Client: The target is gamma-glutamylcyclotransferase from Diaphorina citri: MIEDHFYYFAYGSNISSSTLRKYCPTAEKVRLAKLNDYRLDFQFWATIVPHKNKHVWGVLWLIHNRDIPQLDYYEDVENGLYRVIQVDVEPHASTAIPITCRCYEMISVPTPEHCLTQQQNVNTHLEPGRKPATWYMKNIIDSSIENEIPEYYITELKSVPTVECEFRE

The starting minibinder is: DEDRVYLIAKFRKLQMRYKQYAKAHPGLSPQEQFDKFRKIALAEAEDDEDYKDVQDDLYIIKALAFGEPA

In silico complex, binder last:
Amino acid sequence: MIEDHFYYFAYGSNISSSTLRKYCPTAEKVRLAKLNDYRLDFQFWATIVPHKNKHVWGVLWLIHNRDIPQLDYYEDVENGLYRVIQVDVEPHASTAIPITCRCYEMISVPTPEHCLTQQQNVNTHLEPGRKPATWYMKNIIDSSIENEIPEYYITELKSVPTVECEFRE
Amino acid sequence: DEDRVYLIAKFRKLQMRYKQYAKAHPGLSPQEQFDKFRKIALAEAEDDEDYKDVQDDLYIIKALAFGEPA
Repeated sequence: MIEDHFYYFAYGSNISSSTLRKYCPTAEKVRLAKLNDYRLDFQFWATIVPHKNKHVWGVLWLIHNRDIPQLDYYEDVENGLYRVIQVDVEPHASTAIPITCRCYEMISVPTPEHCLTQQQNVNTHLEPGRKPATWYMKNIIDSSIENEIPEYYITELKSVPTVECEFRE
Repeated sequence: DEDRVYLIAKFRKLQMRYKQYAKAHPGLSPQEQFDKFRKIALAEAEDDEDYKDVQDDLYIIKALAFGEPA
């Protein structure tokens, strides 16, 4: 029943159905979608940041409400890694109006003794040095290619600096 | 370099402790095993910098066990 479902916009690792369905077995892919006036950014993990005239590609999912607790656990909402927001996404190759979706936005990355800069730096200018792991970015790039995200965006993803983390094989 | 080697060794020790904790508590679900271990590891942090480092490592350990966030 669509009444007990919600739309979810995934822009990072959850573009992969095998990843998302670990916590959201009811997830069904709807189509590619674009979030306007945001940019993709990285604070070790992927996030989105308001940014006029930028956009984020991702996948629009339809998920049953019973999977919300596991999705929130996966995003670590309880411990403040991500927070739930609502965003309007543009379905790709469609004349349909924007769809309002559940989405996860990283809460400002804490730095010891610099909490005031978080308030002043919650904007479009994040410092490089919070690089994602190479394996993490590879998973996002591979999933994006599999989902036919446009090539220019894939090229931009490949340009993101990463750090070698030998934790995954 | 040497700082990178140290950080990797520190992470691997924390990851090994998590795996040992999980093995010692088979009656807990995988999520309960991780969540309880997280509380133990963070309670051992000596200062705010250590707490942040342990927290960041635990997010990686969680991602390797359950899947990457976002």

Consultant: All the structures and binding outcomes we discuss are computed predictions, not measurements.

Client: I'm worried A63L in the binder might wreck binding. Should I be?

Consultant: Yes, binding is predicted to worsen sharply. A63, in the binder's third helix, rests against target W45, and with leucine no reliable complex emerges. I infer there is little room for a larger side chain.

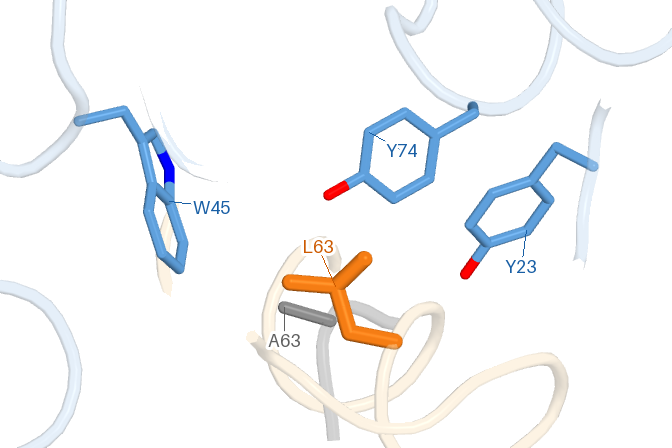
A63L beside target Y23, W45 and Y74, with the old side chain gray, the new one orange and target residues blue. The close-ups each come from a single predicted structure, whose polar contacts are dashed; some don't hold up in repeat predictions, and the text doesn't count them.

Client: If we swap in A70M, does the binder hold on any differently?

Consultant: Yes, its predicted hold weakens. The binder's last residue, A70, makes backbone hydrogen bonds with target G12, S13 and E75. Methionine reaches target A10 and Y104 but keeps only the E75 bond, suggesting that its bulk displaces the backbone.

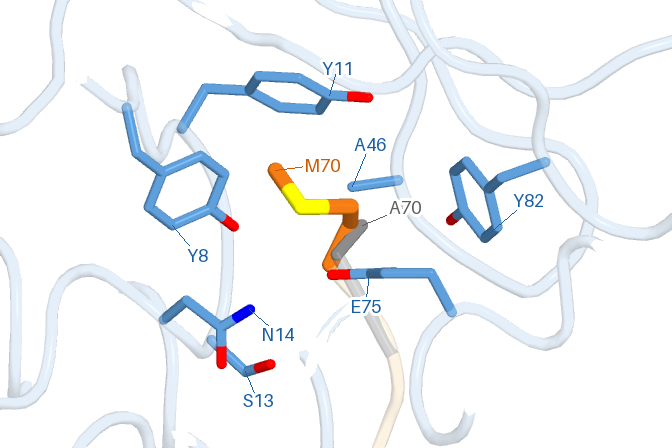
A70M among target Y11, S13, E75 and Y82.

Client: What does K62A do to binding?

Consultant: It greatly weakens predicted binding. K62, in the third helix, forms a salt bridge with target D76, lies against target Y73 and hydrogen-bonds to that tyrosine's backbone. Alanine has neither the reach nor the charge, and the binder's placement becomes uncertain.

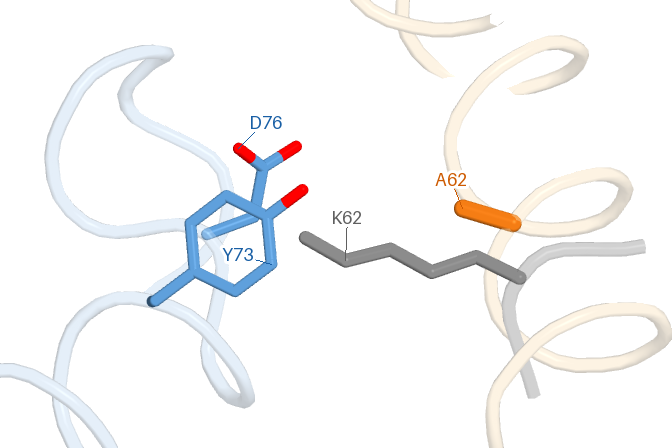
K62A with target Y73 and D76.

Client: Does A70H push affinity up or down?

Consultant: Down, by prediction. Histidine hydrogen-bonds to the backbone of target Y11 and G12, but alanine's backbone-to-backbone bonds with G12 and S13 disappear. The binder shifts, and its E68 loses a salt bridge to target R168. The new bonds apparently don't compensate.

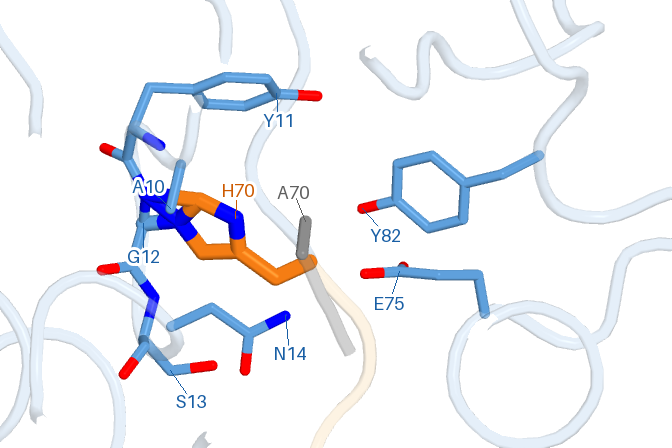
A70H among target Y11, G12, S13 and E75.

Client: Would F34L tighten or loosen the grip?

Consultant: Neither, likely: predicted binding is about the same. Either residue at this second-helix position only grazes target Y73. The binder shifts and trades some contacts near its tail, without evident benefit, so F34 stays.

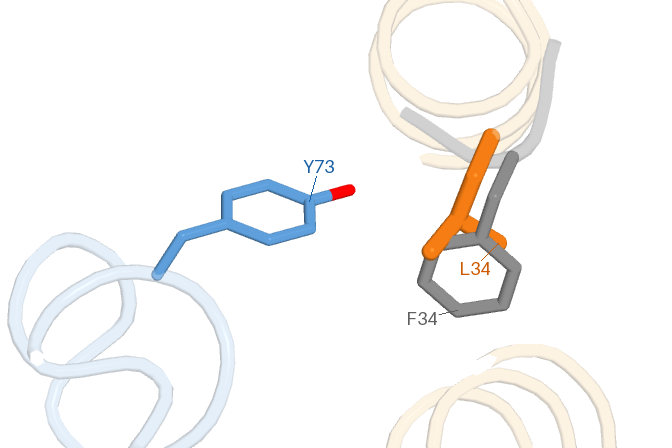
F34L next to target Y73.

Client: How does Y59F stack up against the parent, meaning our best design so far?

Consultant: Ahead in predicted binding, so it replaces the starting design as parent. This third-helix ring still meets target D76 and L81 and, without its hydroxyl, adds N79. The binder also shifts, moving its F66 from target Y23 to Y74, so the benefit may not be purely local.

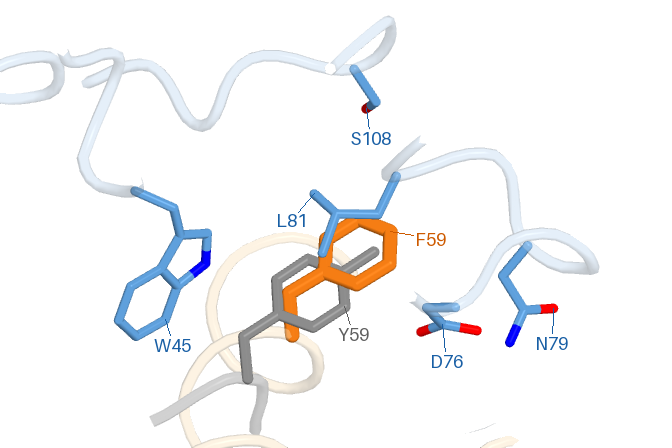
Y59F near target D76, N79 and L81.

Client: Should I worry that R12Y might spoil binding?

Consultant: No, it seems to leave predicted binding alone. In the first helix, arginine's hydrogen bond to the backbone of target E166 gives way to tyrosine lying against target F167. It looks like an even trade, and R12 stays.

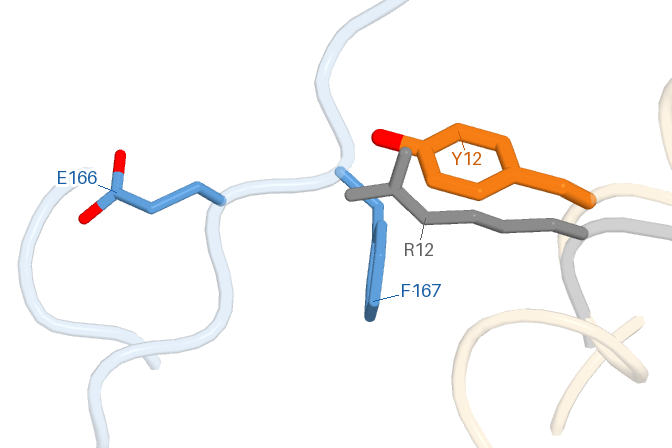
R12Y with target E166 and F167.

Client: With K62H, does the binder hold on any differently?

Consultant: Yes, it is predicted to lose much of its hold. Histidine keeps the hydrogen bond to target Y73 and still touches target D76, but the salt bridge is gone. Histidine is mostly neutral, so the missing charge probably matters. Binder D35 also ends up near the similarly negative target E78.

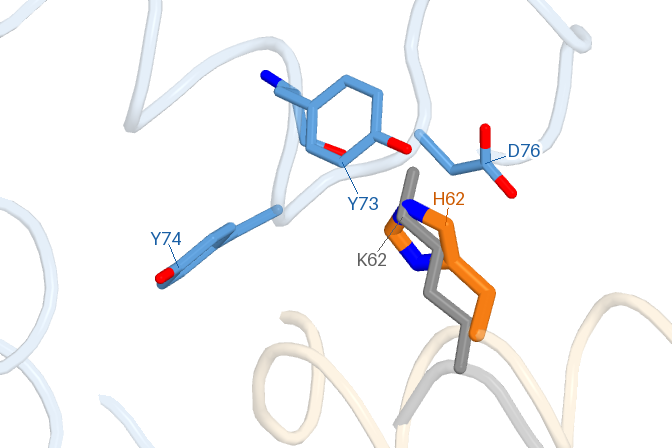
K62H beside target Y73, Y74 and D76.

Client: What does F66T do to binding?

Consultant: It weakens modelled binding. F66, at the end of the third helix, leans on target Y74, whereas threonine only skims target K22, Y23 and Y74. A small, polar side chain seems a poor match for this aromatic patch.

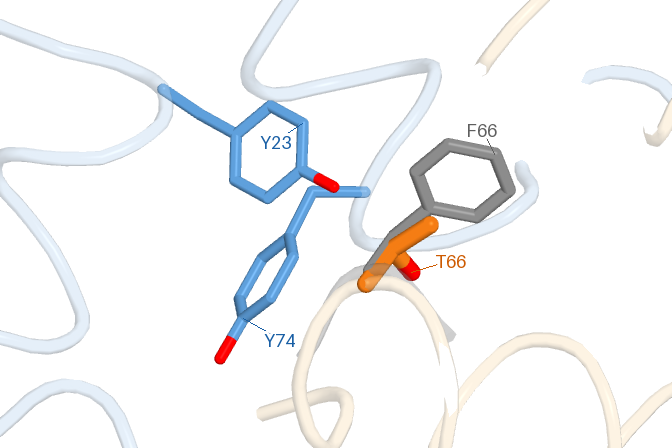
F66T with target Y23 and Y74.

Client: I'd like your opinion on whether A63G/E68P pushes affinity up or down.

Consultant: Far up, in the prediction, and both changes join the parent. Glycine barely reaches target W45. In the binder's tail loop, proline keeps glutamate's contacts with target W45, W135 and Y136, and adds packing and a backbone hydrogen bond with S13. Glycine may make room while proline stiffens the tail and suits its aromatic neighbours, but neither can be credited alone.

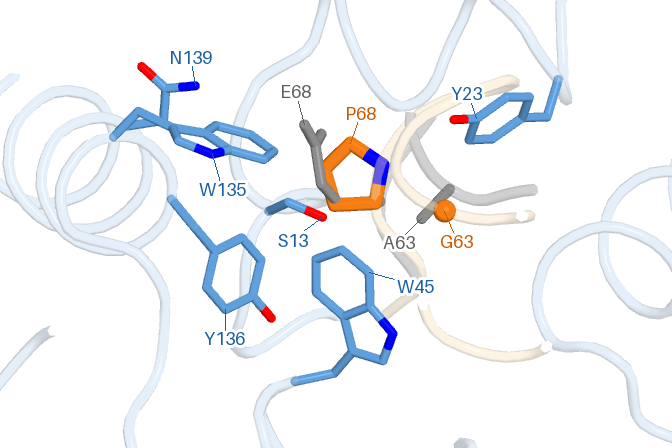
A63G/E68P among target S13, W45, W135 and Y136.

Client: Would K62G tighten or loosen the grip?

Consultant: Loosen it, the prediction says. Lysine's bonds and packing with target Y73 and D76 vanish, and glycine makes no lasting contact in their place.

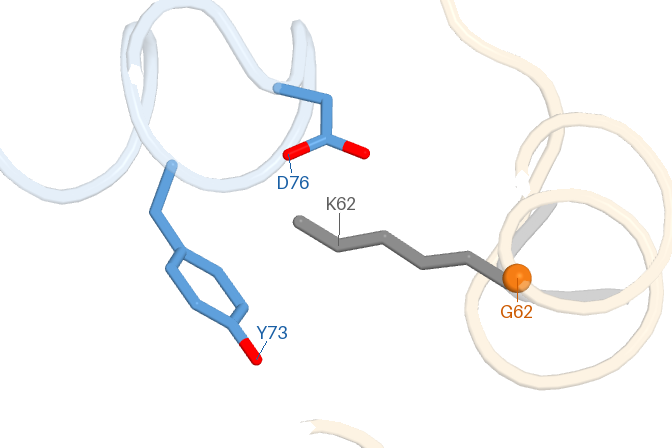
K62G near target Y73 and D76.

Client: How does Q55E/K62P compare with the parent?

Consultant: Far behind in predicted binding, with no dependable bound structure. Q55, in the third helix, only brushes target N79. Proline removes lysine's salt bridge and may disrupt that helix, so I suspect it more, though the changes aren't separated.

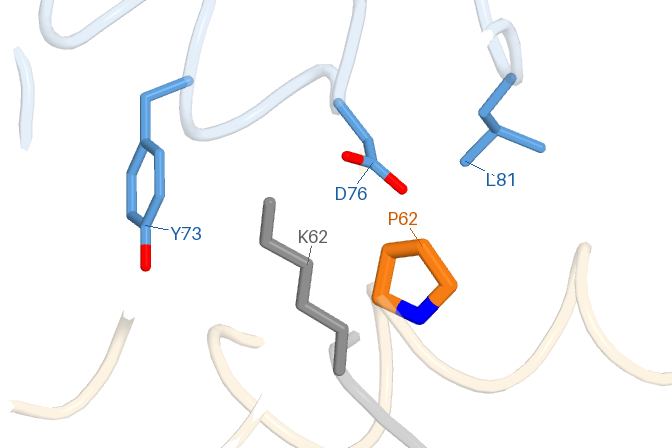
K62P with target Y73, D76 and L81.

Client: I'm worried F59V/P68M might wreck binding. Should I be?

Consultant: Yes, a large loss is predicted. Valine scarcely reaches target D76 and L81, which the ring covered. Methionine still meets target W45, W135 and Y136 but loses proline's contacts with S13. Either change could be responsible, or both.

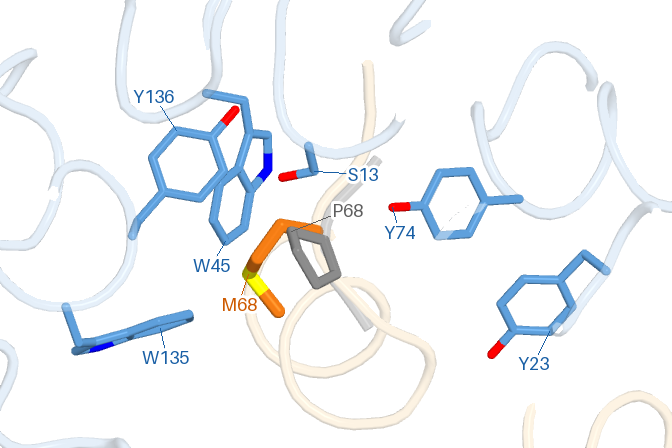
P68M among target S13, W45, W135 and Y136.

Client: If we swap in F66L, does the hold change?

Consultant: Yes, the binder is predicted to hold on better, and this variant becomes the parent. Leucine rests on target Y73 rather than Y74, and its backbone hydrogen bond moves from target Y23 to K22, while binder P68 picks up Y23. Taken with threonine, this suggests the position needs hydrophobic bulk, though not a ring.

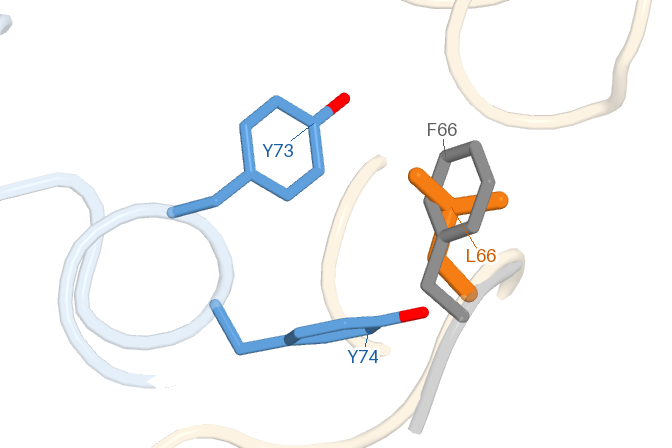
F66L beside target Y73 and Y74.

Client: What does R12K/P69I do to binding?

Consultant: It weakens predicted binding severely. Position 12 hardly meets the target with either residue. Isoleucine keeps proline's contacts with target W45, E75, L81 and Y82, but its neighbours suffer: binder P68 leaves target W45, and binder A70 loses target Y11 and N14. Proline may be shaping the tail, though this pair can't establish that.

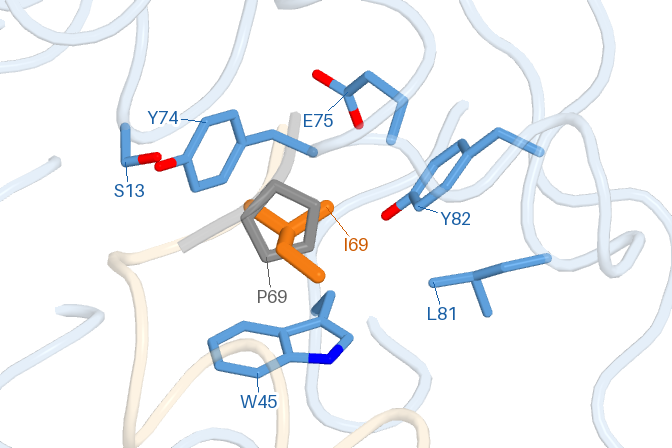
P69I among target W45, E75, L81 and Y82.

Client: Does G63E/A70L send affinity up or down?

Consultant: Far down, as computed, and no convincing complex forms. G63 lies near target W45, and A70 bonds to the backbone of target G12, S13 and N14. Crowding at either site would fit the earlier enlargements there.

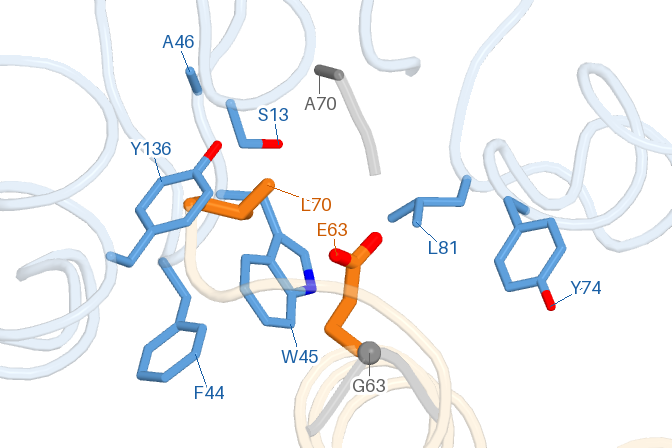
G63E/A70L laid onto the parent's pose, with target S13, W45, A46 and Y74.

Client: Would F59Y tighten or loosen the grip?

Consultant: Neither, by prediction, so F59 stays. Tyrosine keeps the ring's contacts, adds target G80 and hydrogen-bonds to the backbone of target N79. The contacts don't explain why phenylalanine leads in the earlier design but only ties here.

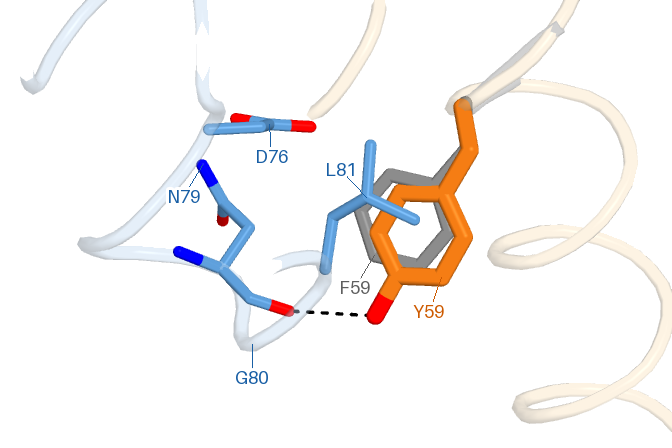
F59Y with target D76, N79, G80 and L81.

Client: How does K62W/A70M stack up against the parent?

Consultant: Far behind in predicted binding, with the bound position unresolved. Tryptophan can't replace lysine's salt bridge to target D76, and methionine may again disturb the tail's backbone bonds. Their shares are unknown.

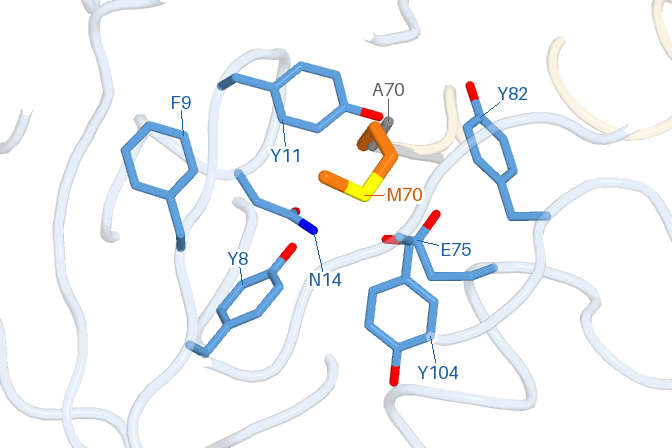
A70M near target Y11, E75, Y82 and Y104.

Client: Which design comes out best overall?

Consultant: The one carrying Y59F/A63G/F66L/E68P. It is predicted to bind far better than the starting design, with a confidently modelled interface: DEDRVYLIAKFRKLQMRYKQYAKAHPGLSPQEQFDKFRKIALAEAEDDEDYKDVQDDLFIIKGLALGPPA

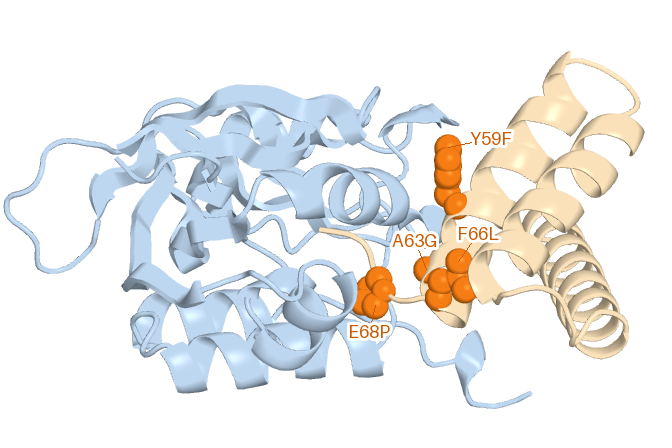
The whole final complex, with the target pale blue, the binder pale orange and side chains that differ from the start as orange spheres.

Client: So what does this target want from a binder?

Consultant: The predictions favor an interface carried by the binder's third helix and tail. On the helix, they favor an aromatic ring at 59 against target D76, N79 and L81, and lysine at 62 to engage target D76 and Y73. Position 63, beside target W45, does best small, and 66 does best as leucine on target Y73.

In the tail, they favor proline at 68 against target W45, W135 and Y136, a gain seen only together with glycine at 63. They also favor keeping proline at 69 and alanine at 70, whose backbone pairs with target G12, S13 and N14. Second-helix Q31, D35 and R38 add hydrogen bonds to target Q70, Y73 and N79, though no variant tests them.

The things to avoid are losing the positive charge at 62, adding bulk at 63 or 70, and a small polar residue at 66. The single changes at 12 and 34 make little predicted difference.